Interviewer: The target is a YgiT-type zinc finger protein from Moorella.

Target sequence: MGGSQVKRYCYWCDKDVDYRTVEKVATVEIRGVRVAYPAKIALCCECGKEIYVPGFDDANIENAQRAYREKVEKGYA

Starting minibinder: MSEEKKKRLKKLFRQLAKIFSKIPLTVKSLRKNKDILEEIKDLIEDEDIKEMLSELLDNIDDYDDFEVRLVAKDIFREMIEYIKSL

Backbone model:
Amino acid sequence: MGGSQVKRYCYWCDKDVDYRTVEKVATVEIRGVRVAYPAKIALCCECGKEIYVPGFDDANIENAQRAYREKVEKGYA
Amino acid sequence: MSEEKKKRLKKLFRQLAKIFSKIPLTVKSLRKNKDILEEIKDLIEDEDIKEMLSELLDNIDDYDDFEVRLVAKDIFREMIEYIKSL
Repeated sequence: MGGSQVKRYCYWCDKDVDYRTVEKVATVEIRGVRVAYPAKIALCCECGKEIYVPGFDDANIENAQRAYREKVEKGYA
Repeated sequence: MSEEKKKRLKKLFRQLAKIFSKIPLTVKSLRKNKDILEEIKDLIEDEDIKEMLSELLDNIDDYDDFEVRLVAKDIFREMIEYIKSL
């Protein structure tokens, strides 16, 4: 077993926690257009709720915006 | 910031986060929860976060749902770092 994982602050638990990563296809509606995109989310190992991990949220937002742009550019969605 | 204010702020933020874990971040859902956001703004002592909240709340009707989600997520991220530092 390697070294310890970097902990992140869980505002539900009010402390730094271990987290697990879930990868899924998420959906969002942007300006009336529903798009699907790859999402990576972090779940607190203590409470199971989604928490913020730098880089995950930014990548998810970029993927959603890209999916929207591509769908609109292919045809009026 | 007093310990009482810190506890109140953390409680309000958790209430807000619980709400948005159940419903999407939209113009409508943010407007429905404007009172919680206003109280958070009043308790926070960081002027940059106060300004971000004021800009959102004063201009909430000017956003579409995706734009407001991006702005709100930026503000929530700043609030998380602020709360962690308390």

All structures and binding effects here are computed, not measured.

What happens when the binder's Arg77, in helix 4, is changed to Val?

Designer: The mutation is predicted to be neutral. Arg77 lies against the target's Tyr52, hydrogen-bonds to it and forms a salt bridge with the target's Asp58. Val keeps only the packing against Tyr52, which suggests that the polar links add little overall. The starting design remains the parent, and it is replaced only when a design ranks higher.

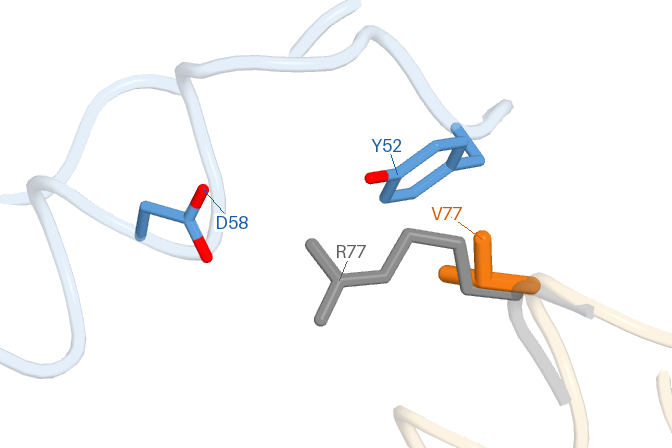
Arg77 to Val beside the target's Tyr52 and Asp58, with the old side chain gray, the new one orange and target residues blue. Here and below, any dashes link polar atoms that lie close in one sampled model; some don't hold up in repeat predictions, and the text doesn't count them.

Interviewer: What about Ala17 to Leu, in helix 1, together with Arg77 to Asp?

Designer: That design ranks worse, and the calculation cannot place it reliably on the target. In the parent, Ala17 nestles against the target's Tyr11 and Trp12. Leu might crowd those rings, while Asp77 would bring a negative charge near the target's Asp58. Either could be responsible.

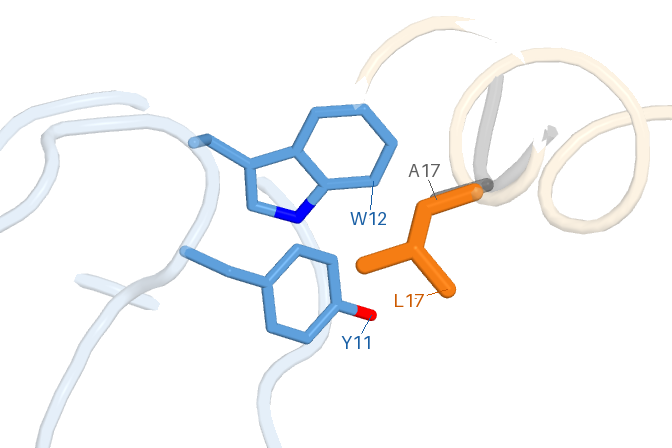
Ala17 to Leu, overlaid on the parent's pose, near the target's Tyr11 and Trp12.

Interviewer: And Ala17 to Phe alone?

Designer: It is predicted to bind worse, again without a dependable binding arrangement. This time the loss belongs to position 17. A large, rigid ring probably fits poorly where Ala's methyl group meets the target's Tyr11 and Trp12.

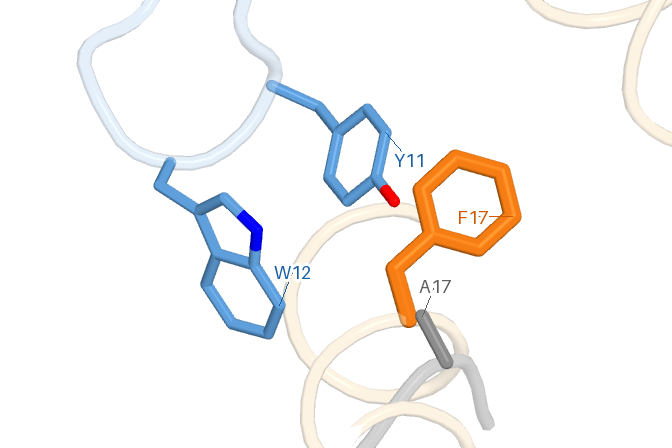
Ala17 to Phe beside the target's Tyr11 and Trp12.

Interviewer: How does Lys18 to Ile, in helix 1, fare with Arg77 to Leu?

Designer: The ranking is about the same. Ile18 touches the target's Trp12 as Lys did, and Leu77 stays against the target's Tyr52 while giving up Arg's polar links. Meanwhile, the binder's Lys73 gains a salt bridge to the target's Asp58 and contact with Ile61, and the binder's Phe76 reaches the target's Tyr11. These gains may offset the losses.

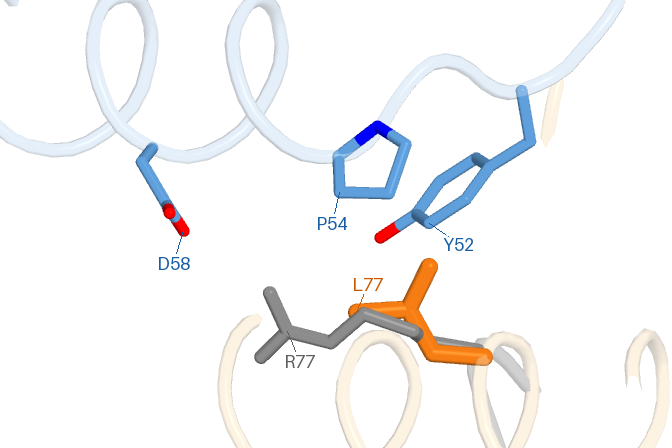
Arg77 to Leu with the target's Tyr52, Pro54 and Asp58.

Interviewer: What do Phe66 to Leu and Arg69 to Tyr do in helix 4?

Designer: The pair is disfavored by the calculation, and its placement becomes uncertain. The parent's Phe66 rests against the target's Ile30 and Gln65, whereas Arg69 only grazes the target's Val28 and Tyr37. Losing the Phe ring is a plausible cause, but the new Tyr could also interfere.

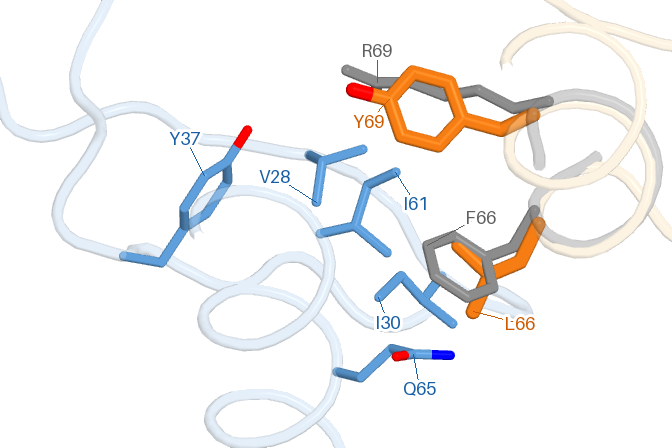
Phe66 to Leu and Arg69 to Tyr, overlaid on the parent's pose, with the target's Val28, Ile30, Tyr37, Ile61 and Gln65.

Interviewer: Suppose the only mutation is Phe66 to Lys.

Designer: That is predicted to be deleterious. No trustworthy complex emerges, so the new contacts are unknown. A flexible, charged chain is probably a poor substitute for a flat, nonpolar ring against the target's Ile30 and Gln65.

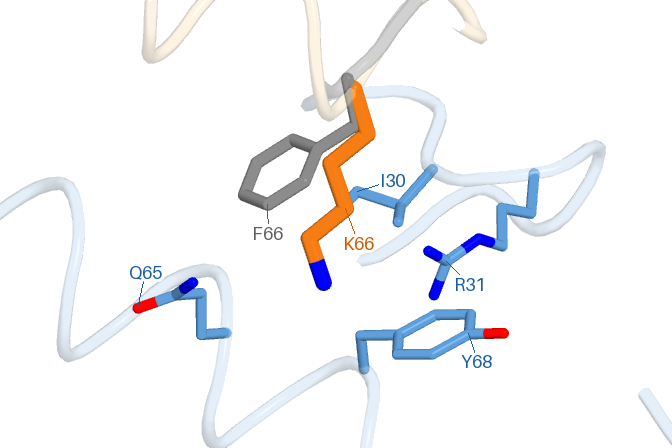
Phe66 to Lys, overlaid on the parent's pose, with the target's Ile30, Arg31, Gln65 and Tyr68.

Interviewer: And Phe66 to Lys combined with Lys84 to Arg, near the end of helix 4?

Designer: This also ranks below the parent, with the pose unresolved. Lys84 lies along the target's Tyr9, and Arg would preserve its length and charge approximately. Since Phe66 to Lys is unfavorable by itself, the result says little about Arg84, beyond that it does not rescue the design.

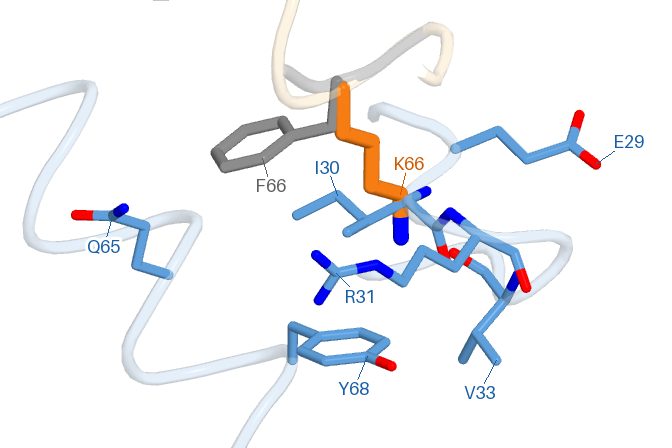
Phe66 to Lys, overlaid on the parent's pose, with the target's Glu29, Ile30, Arg31, Val33, Gln65 and Tyr68.

Interviewer: What about Asp35 to Glu, in helix 2?

Designer: It ranks lower, and the binder's position is no longer well defined. Asp35 has no persistent contact with the target, and Glu keeps its charge, so the contacts do not explain this result.

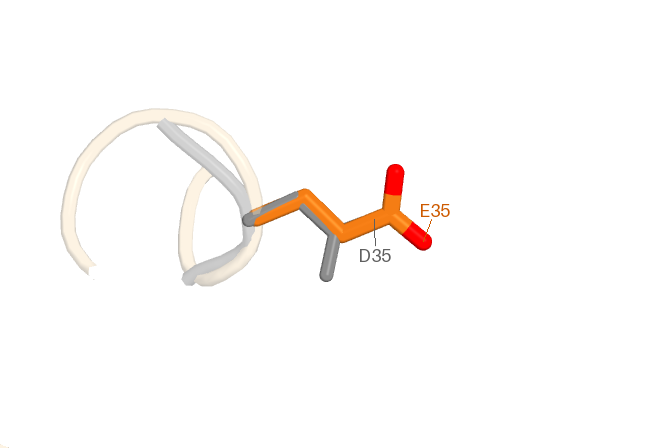
Asp35 to Glu, overlaid on the parent's pose, with no target residue close enough to draw.

Interviewer: Back in helix 4, how does Phe76 to Met do?

Designer: It is predicted to bind better. The parent's Phe76 makes no lasting contact with the target, but Met76 settles against the target's Tyr11 and Tyr52. Its flexible, sulfur-containing chain may adapt to these rings more easily than a rigid Phe. The binder's Ala17 loses contact with the target's Trp12, apparently an affordable cost. This design becomes the parent.

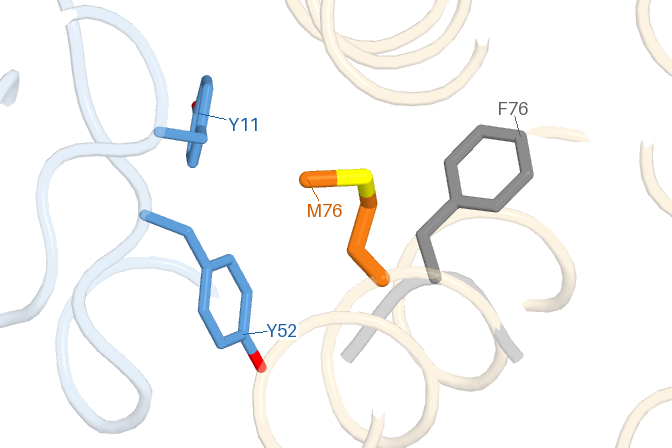
Phe76 to Met beside the target's Tyr11 and Tyr52.

Interviewer: And Ile80 to Val, one helical turn along?

Designer: The calculation favors it. Both Ile and Val touch the target's Tyr11 and Tyr52, so the contacts alone do not account for the gain. Being one carbon smaller, Val may fit more comfortably next to Met76. The new parent carries both Met76 and Val80.

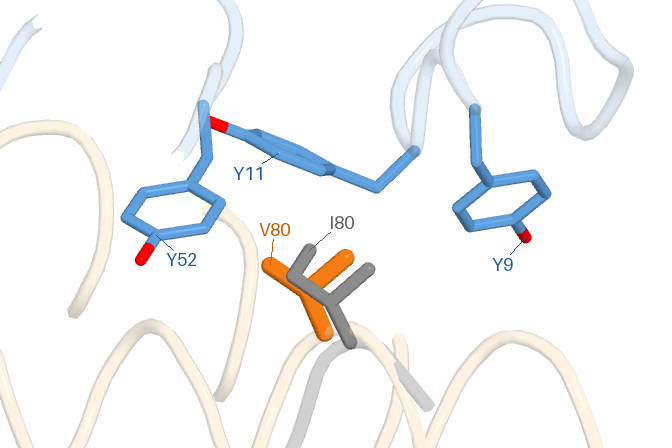
Ile80 to Val with the target's Tyr9, Tyr11 and Tyr52.

Interviewer: What does Ser21 to Glu do, in helix 1?

Designer: The predicted effect is neutral. Ser21 only brushes the target's Glu50. The longer Glu hydrogen-bonds to the target's Tyr11, but it also lies against Glu50, bringing two negative charges together. The attraction and repulsion may cancel, and Ser stays.

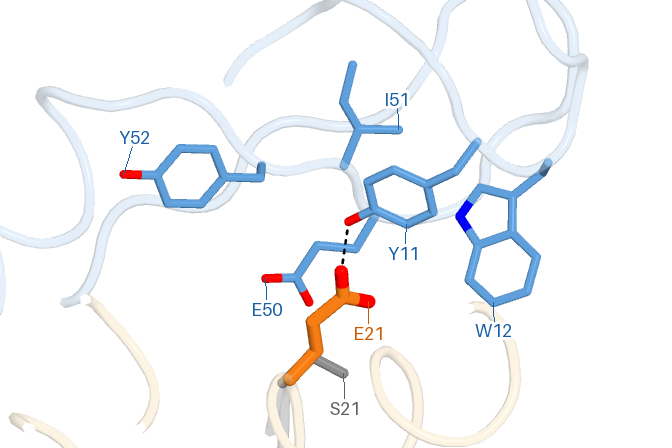
Ser21 to Glu with the target's Tyr11, Trp12, Glu50, Ile51 and Tyr52.

Interviewer: Take Asp64 to Asn and Asp65 to Asn, where a loop enters helix 4.

Designer: Together they are predicted to bind worse. The binder's Asp64 hydrogen-bonds to the backbone of the target's Arg31, and Asp65 lightly touches the target's Val28 and Glu29. Neither Asn maintains a contact. The lost hydrogen bond may matter, since a charged carboxylate is a stronger acceptor than an amide, but the two mutations cannot be separated.

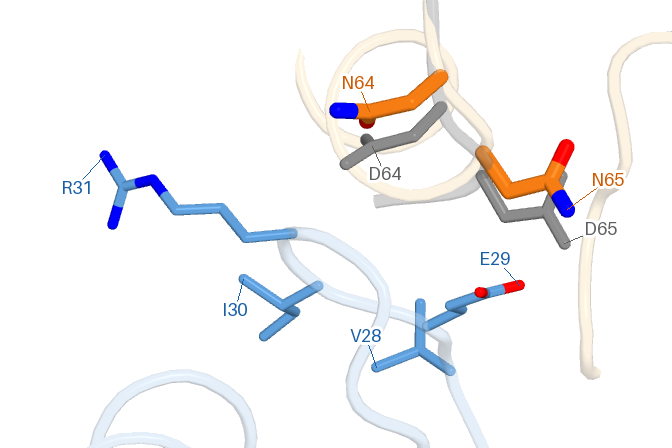
Asp64 to Asn and Asp65 to Asn with the target's Val28, Glu29, Ile30 and Arg31.

Interviewer: How about Lys73 to Arg, in helix 4?

Designer: It ranks level with the parent. By this stage, Lys73 lies against Asp57 and Ile61 on the target's helix and forms a salt bridge with Asp58. Arg does the same, so either long, positive side chain seems to suit this acidic patch. Lys is retained.

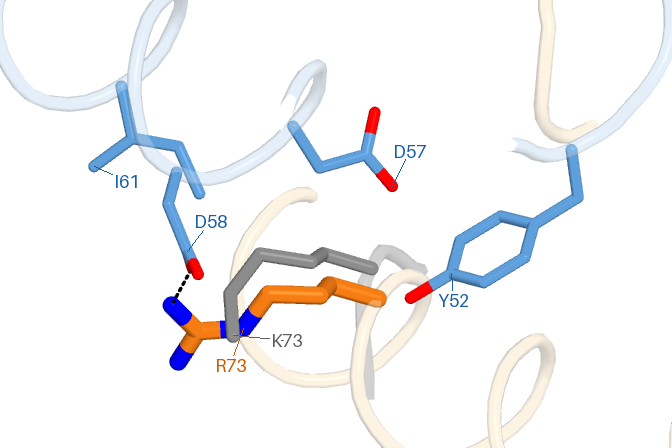
Lys73 to Arg with the target's Tyr52, Asp57, Asp58 and Ile61.

Interviewer: And Phe66 to Val with Lys73 to Ala?

Designer: That combination is disfavored. In the current parent, Phe66 spans the target's strand residues Val28 and Ile30 and its helix residues Ile61, Ala64 and Gln65. Val reaches only Ile30 and Gln65. Ala73 still touches the target's Asp57 but loses Ile61 and the salt bridge to Asp58. Both shorter side chains give up contacts, and either may contribute to the decline.

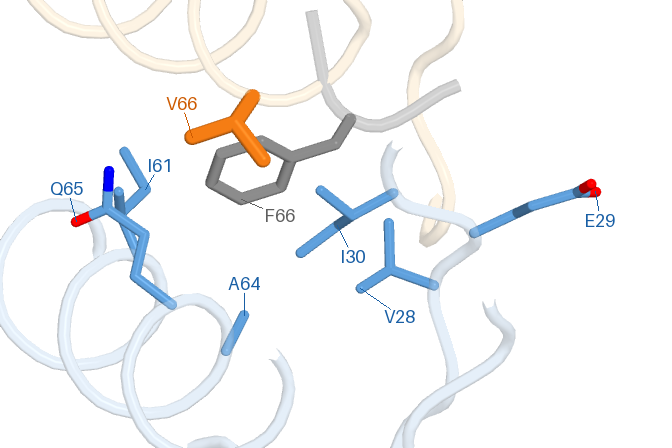
Phe66 to Val with the target's Val28, Glu29, Ile30, Ile61, Ala64 and Gln65.

Interviewer: What happens with Arg14 to Leu and Ala17 to Met, both in helix 1?

Designer: Predicted binding is essentially unchanged. Arg14 hydrogen-bonds to the backbone of the target's Tyr11 and leans against Trp12. Leu trades that bond for nonpolar contact with both residues. Met17 touches Trp12 as well as Ala's partner Tyr11, while the binder's Phe66 loses the target's Val28. So position 17 can hold something larger, at least when it is flexible and accompanied by Leu14. Neither mutation is kept.

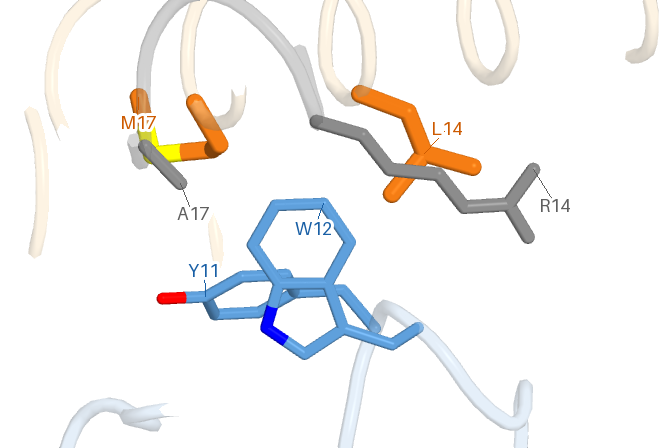
Arg14 to Leu and Ala17 to Met beside the target's Tyr11 and Trp12.

Interviewer: What about Phe13 to Trp, in helix 1, with Arg77 to Gln?

Designer: The design ranks far worse, and no reliable pose is found. In the parent, Phe13 contacts the target's Tyr11, and Arg77 now simply lies against the target's Tyr52. Trp may be too large beside Tyr11. Earlier tolerance at position 77 makes that tempting to believe, but it involved nonpolar replacements, so Gln cannot be cleared.

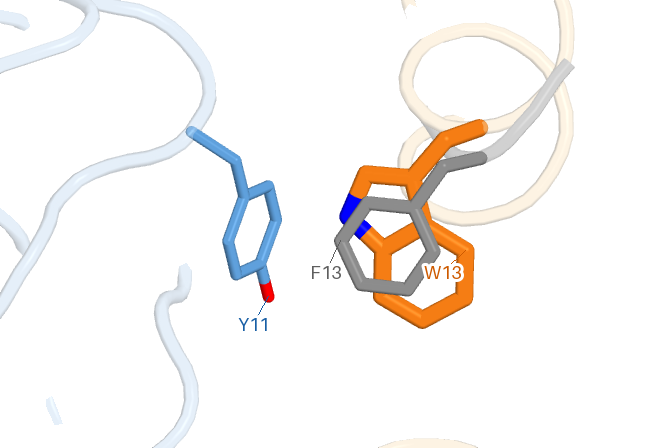
Phe13 to Trp, overlaid on the parent's pose, beside the target's Tyr11.

Interviewer: And Lys84 to Phe?

Designer: It is predicted to be strongly deleterious, leaving the complex poorly defined. Here Lys84 runs along the target's Tyr9 and forms a salt bridge with the target's Asp16. Phe could in principle meet the tyrosine ring, but it cannot pair with the acid. The site appears to want both a hydrocarbon stem and a positive tip.

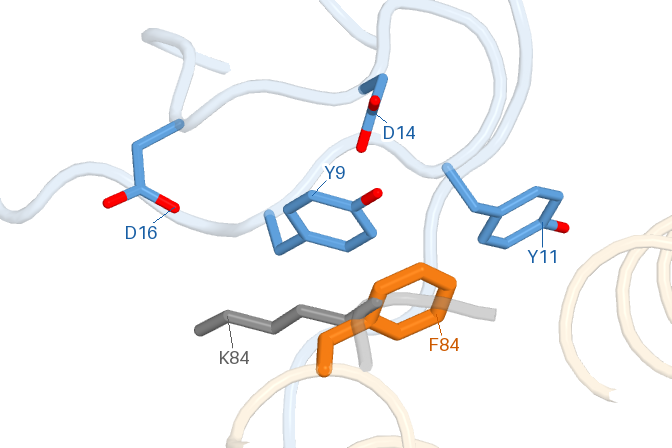
Lys84 to Phe with the target's Tyr9, Tyr11, Asp14 and Asp16.

Interviewer: How do Leu70 to Tyr and Arg77 to Ile fare in helix 4?

Designer: They rank lower than the parent. Tyr70 keeps Leu's contact with the target's Ile61 and adds both packing and a hydrogen bond with Gln65. Ile77 stays against the target's Tyr52. However, the binder's Val80 loses the target's Tyr11. The pair may shift the helix slightly, so that a local gain costs contact farther along.

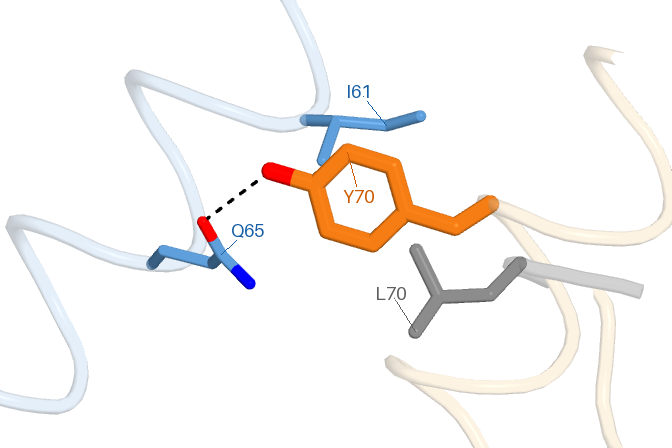
Leu70 to Tyr beside the target's Ile61 and Gln65.

Interviewer: What about Ile23 to Asn, in the loop after helix 1, with Lys84 to Arg?

Designer: This design is predicted to bind better and becomes the parent. Ile23 makes nonpolar contact with the target's Ala26 and Ile41. Asn keeps Ala26 and adds hydrogen bonds to the target's Val25 backbone and to Thr27, including its backbone. An amide suits such a strand because it can both donate and accept hydrogen bonds.

Arg84 preserves Lys's contact with the target's Tyr9 and its salt bridge to Asp16. The binder's Asp65 does come close to the like-charged Glu29 of the target. The new hydrogen bonds are a plausible source of the gain, though neither mutation appears alone.

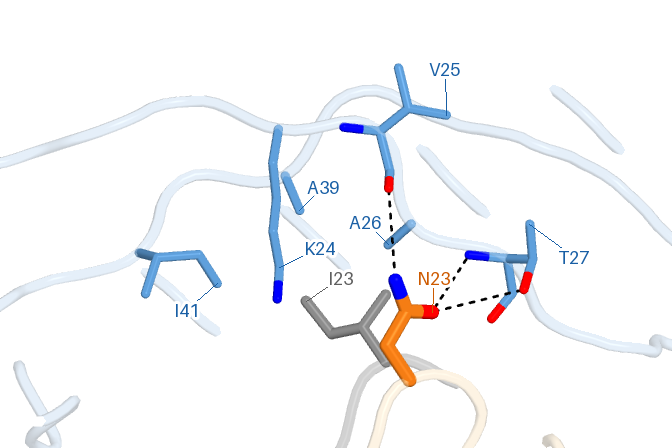
Ile23 to Asn with the target's Lys24, Val25, Ala26, Thr27, Ala39 and Ile41.

Interviewer: Which design comes out best overall?

Designer: That one, which combines Ile23 to Asn, Phe76 to Met, Ile80 to Val and Lys84 to Arg. It ranks far better than the starting design, and its interface is predicted with confidence.

Final sequence: MSEEKKKRLKKLFRQLAKIFSKNPLTVKSLRKNKDILEEIKDLIEDEDIKEMLSELLDNIDDYDDFEVRLVAKDIMREMVEYIRSL

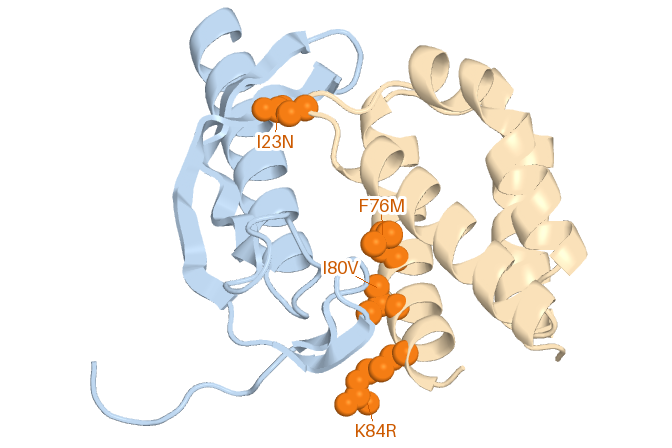
The whole final complex, with the target pale blue, the binder pale orange and side chains that differ from the start as orange spheres.

Interviewer: So what does this target want from a binder?

Designer: The predictions favor well-fitted nonpolar side chains around the target's Tyr11 and Tyr52, particularly flexible Met at binder position 76 and compact Val at 80. From helix 1, Phe13, Arg14, Ala17 and Lys18 cover the target's Tyr11 and Trp12. Position 77 rests against Tyr52 and tolerates Val in the starting design. Farther along the interface, Phe66 bridges the target's strand and helix around Ile30 and Ile61, with Leu70 alongside. Every design that replaces Phe66 ranks lower.

They also favor long, positive side chains where the target presents an acid beside a packing surface: Lys or Arg at 73 for the target's Asp58 and Ile61, and at 84 for its Asp16 and Tyr9. The best design offers Asn23 to the target's strand at Val25 and Thr27, and keeps Asp64, the earlier parent's link to the Arg31 backbone.

The clearest mutations to avoid are Phe at 17 or 84, Lys at 66 and, for reasons the contacts leave open, Glu at 35. Trp13, Tyr70 and the Asn64 and Asn65 pair deserve caution, though each is seen only in combination. An extra hydrogen bond brings no predicted benefit in the designs where it comes with a nearby like charge or lost packing elsewhere.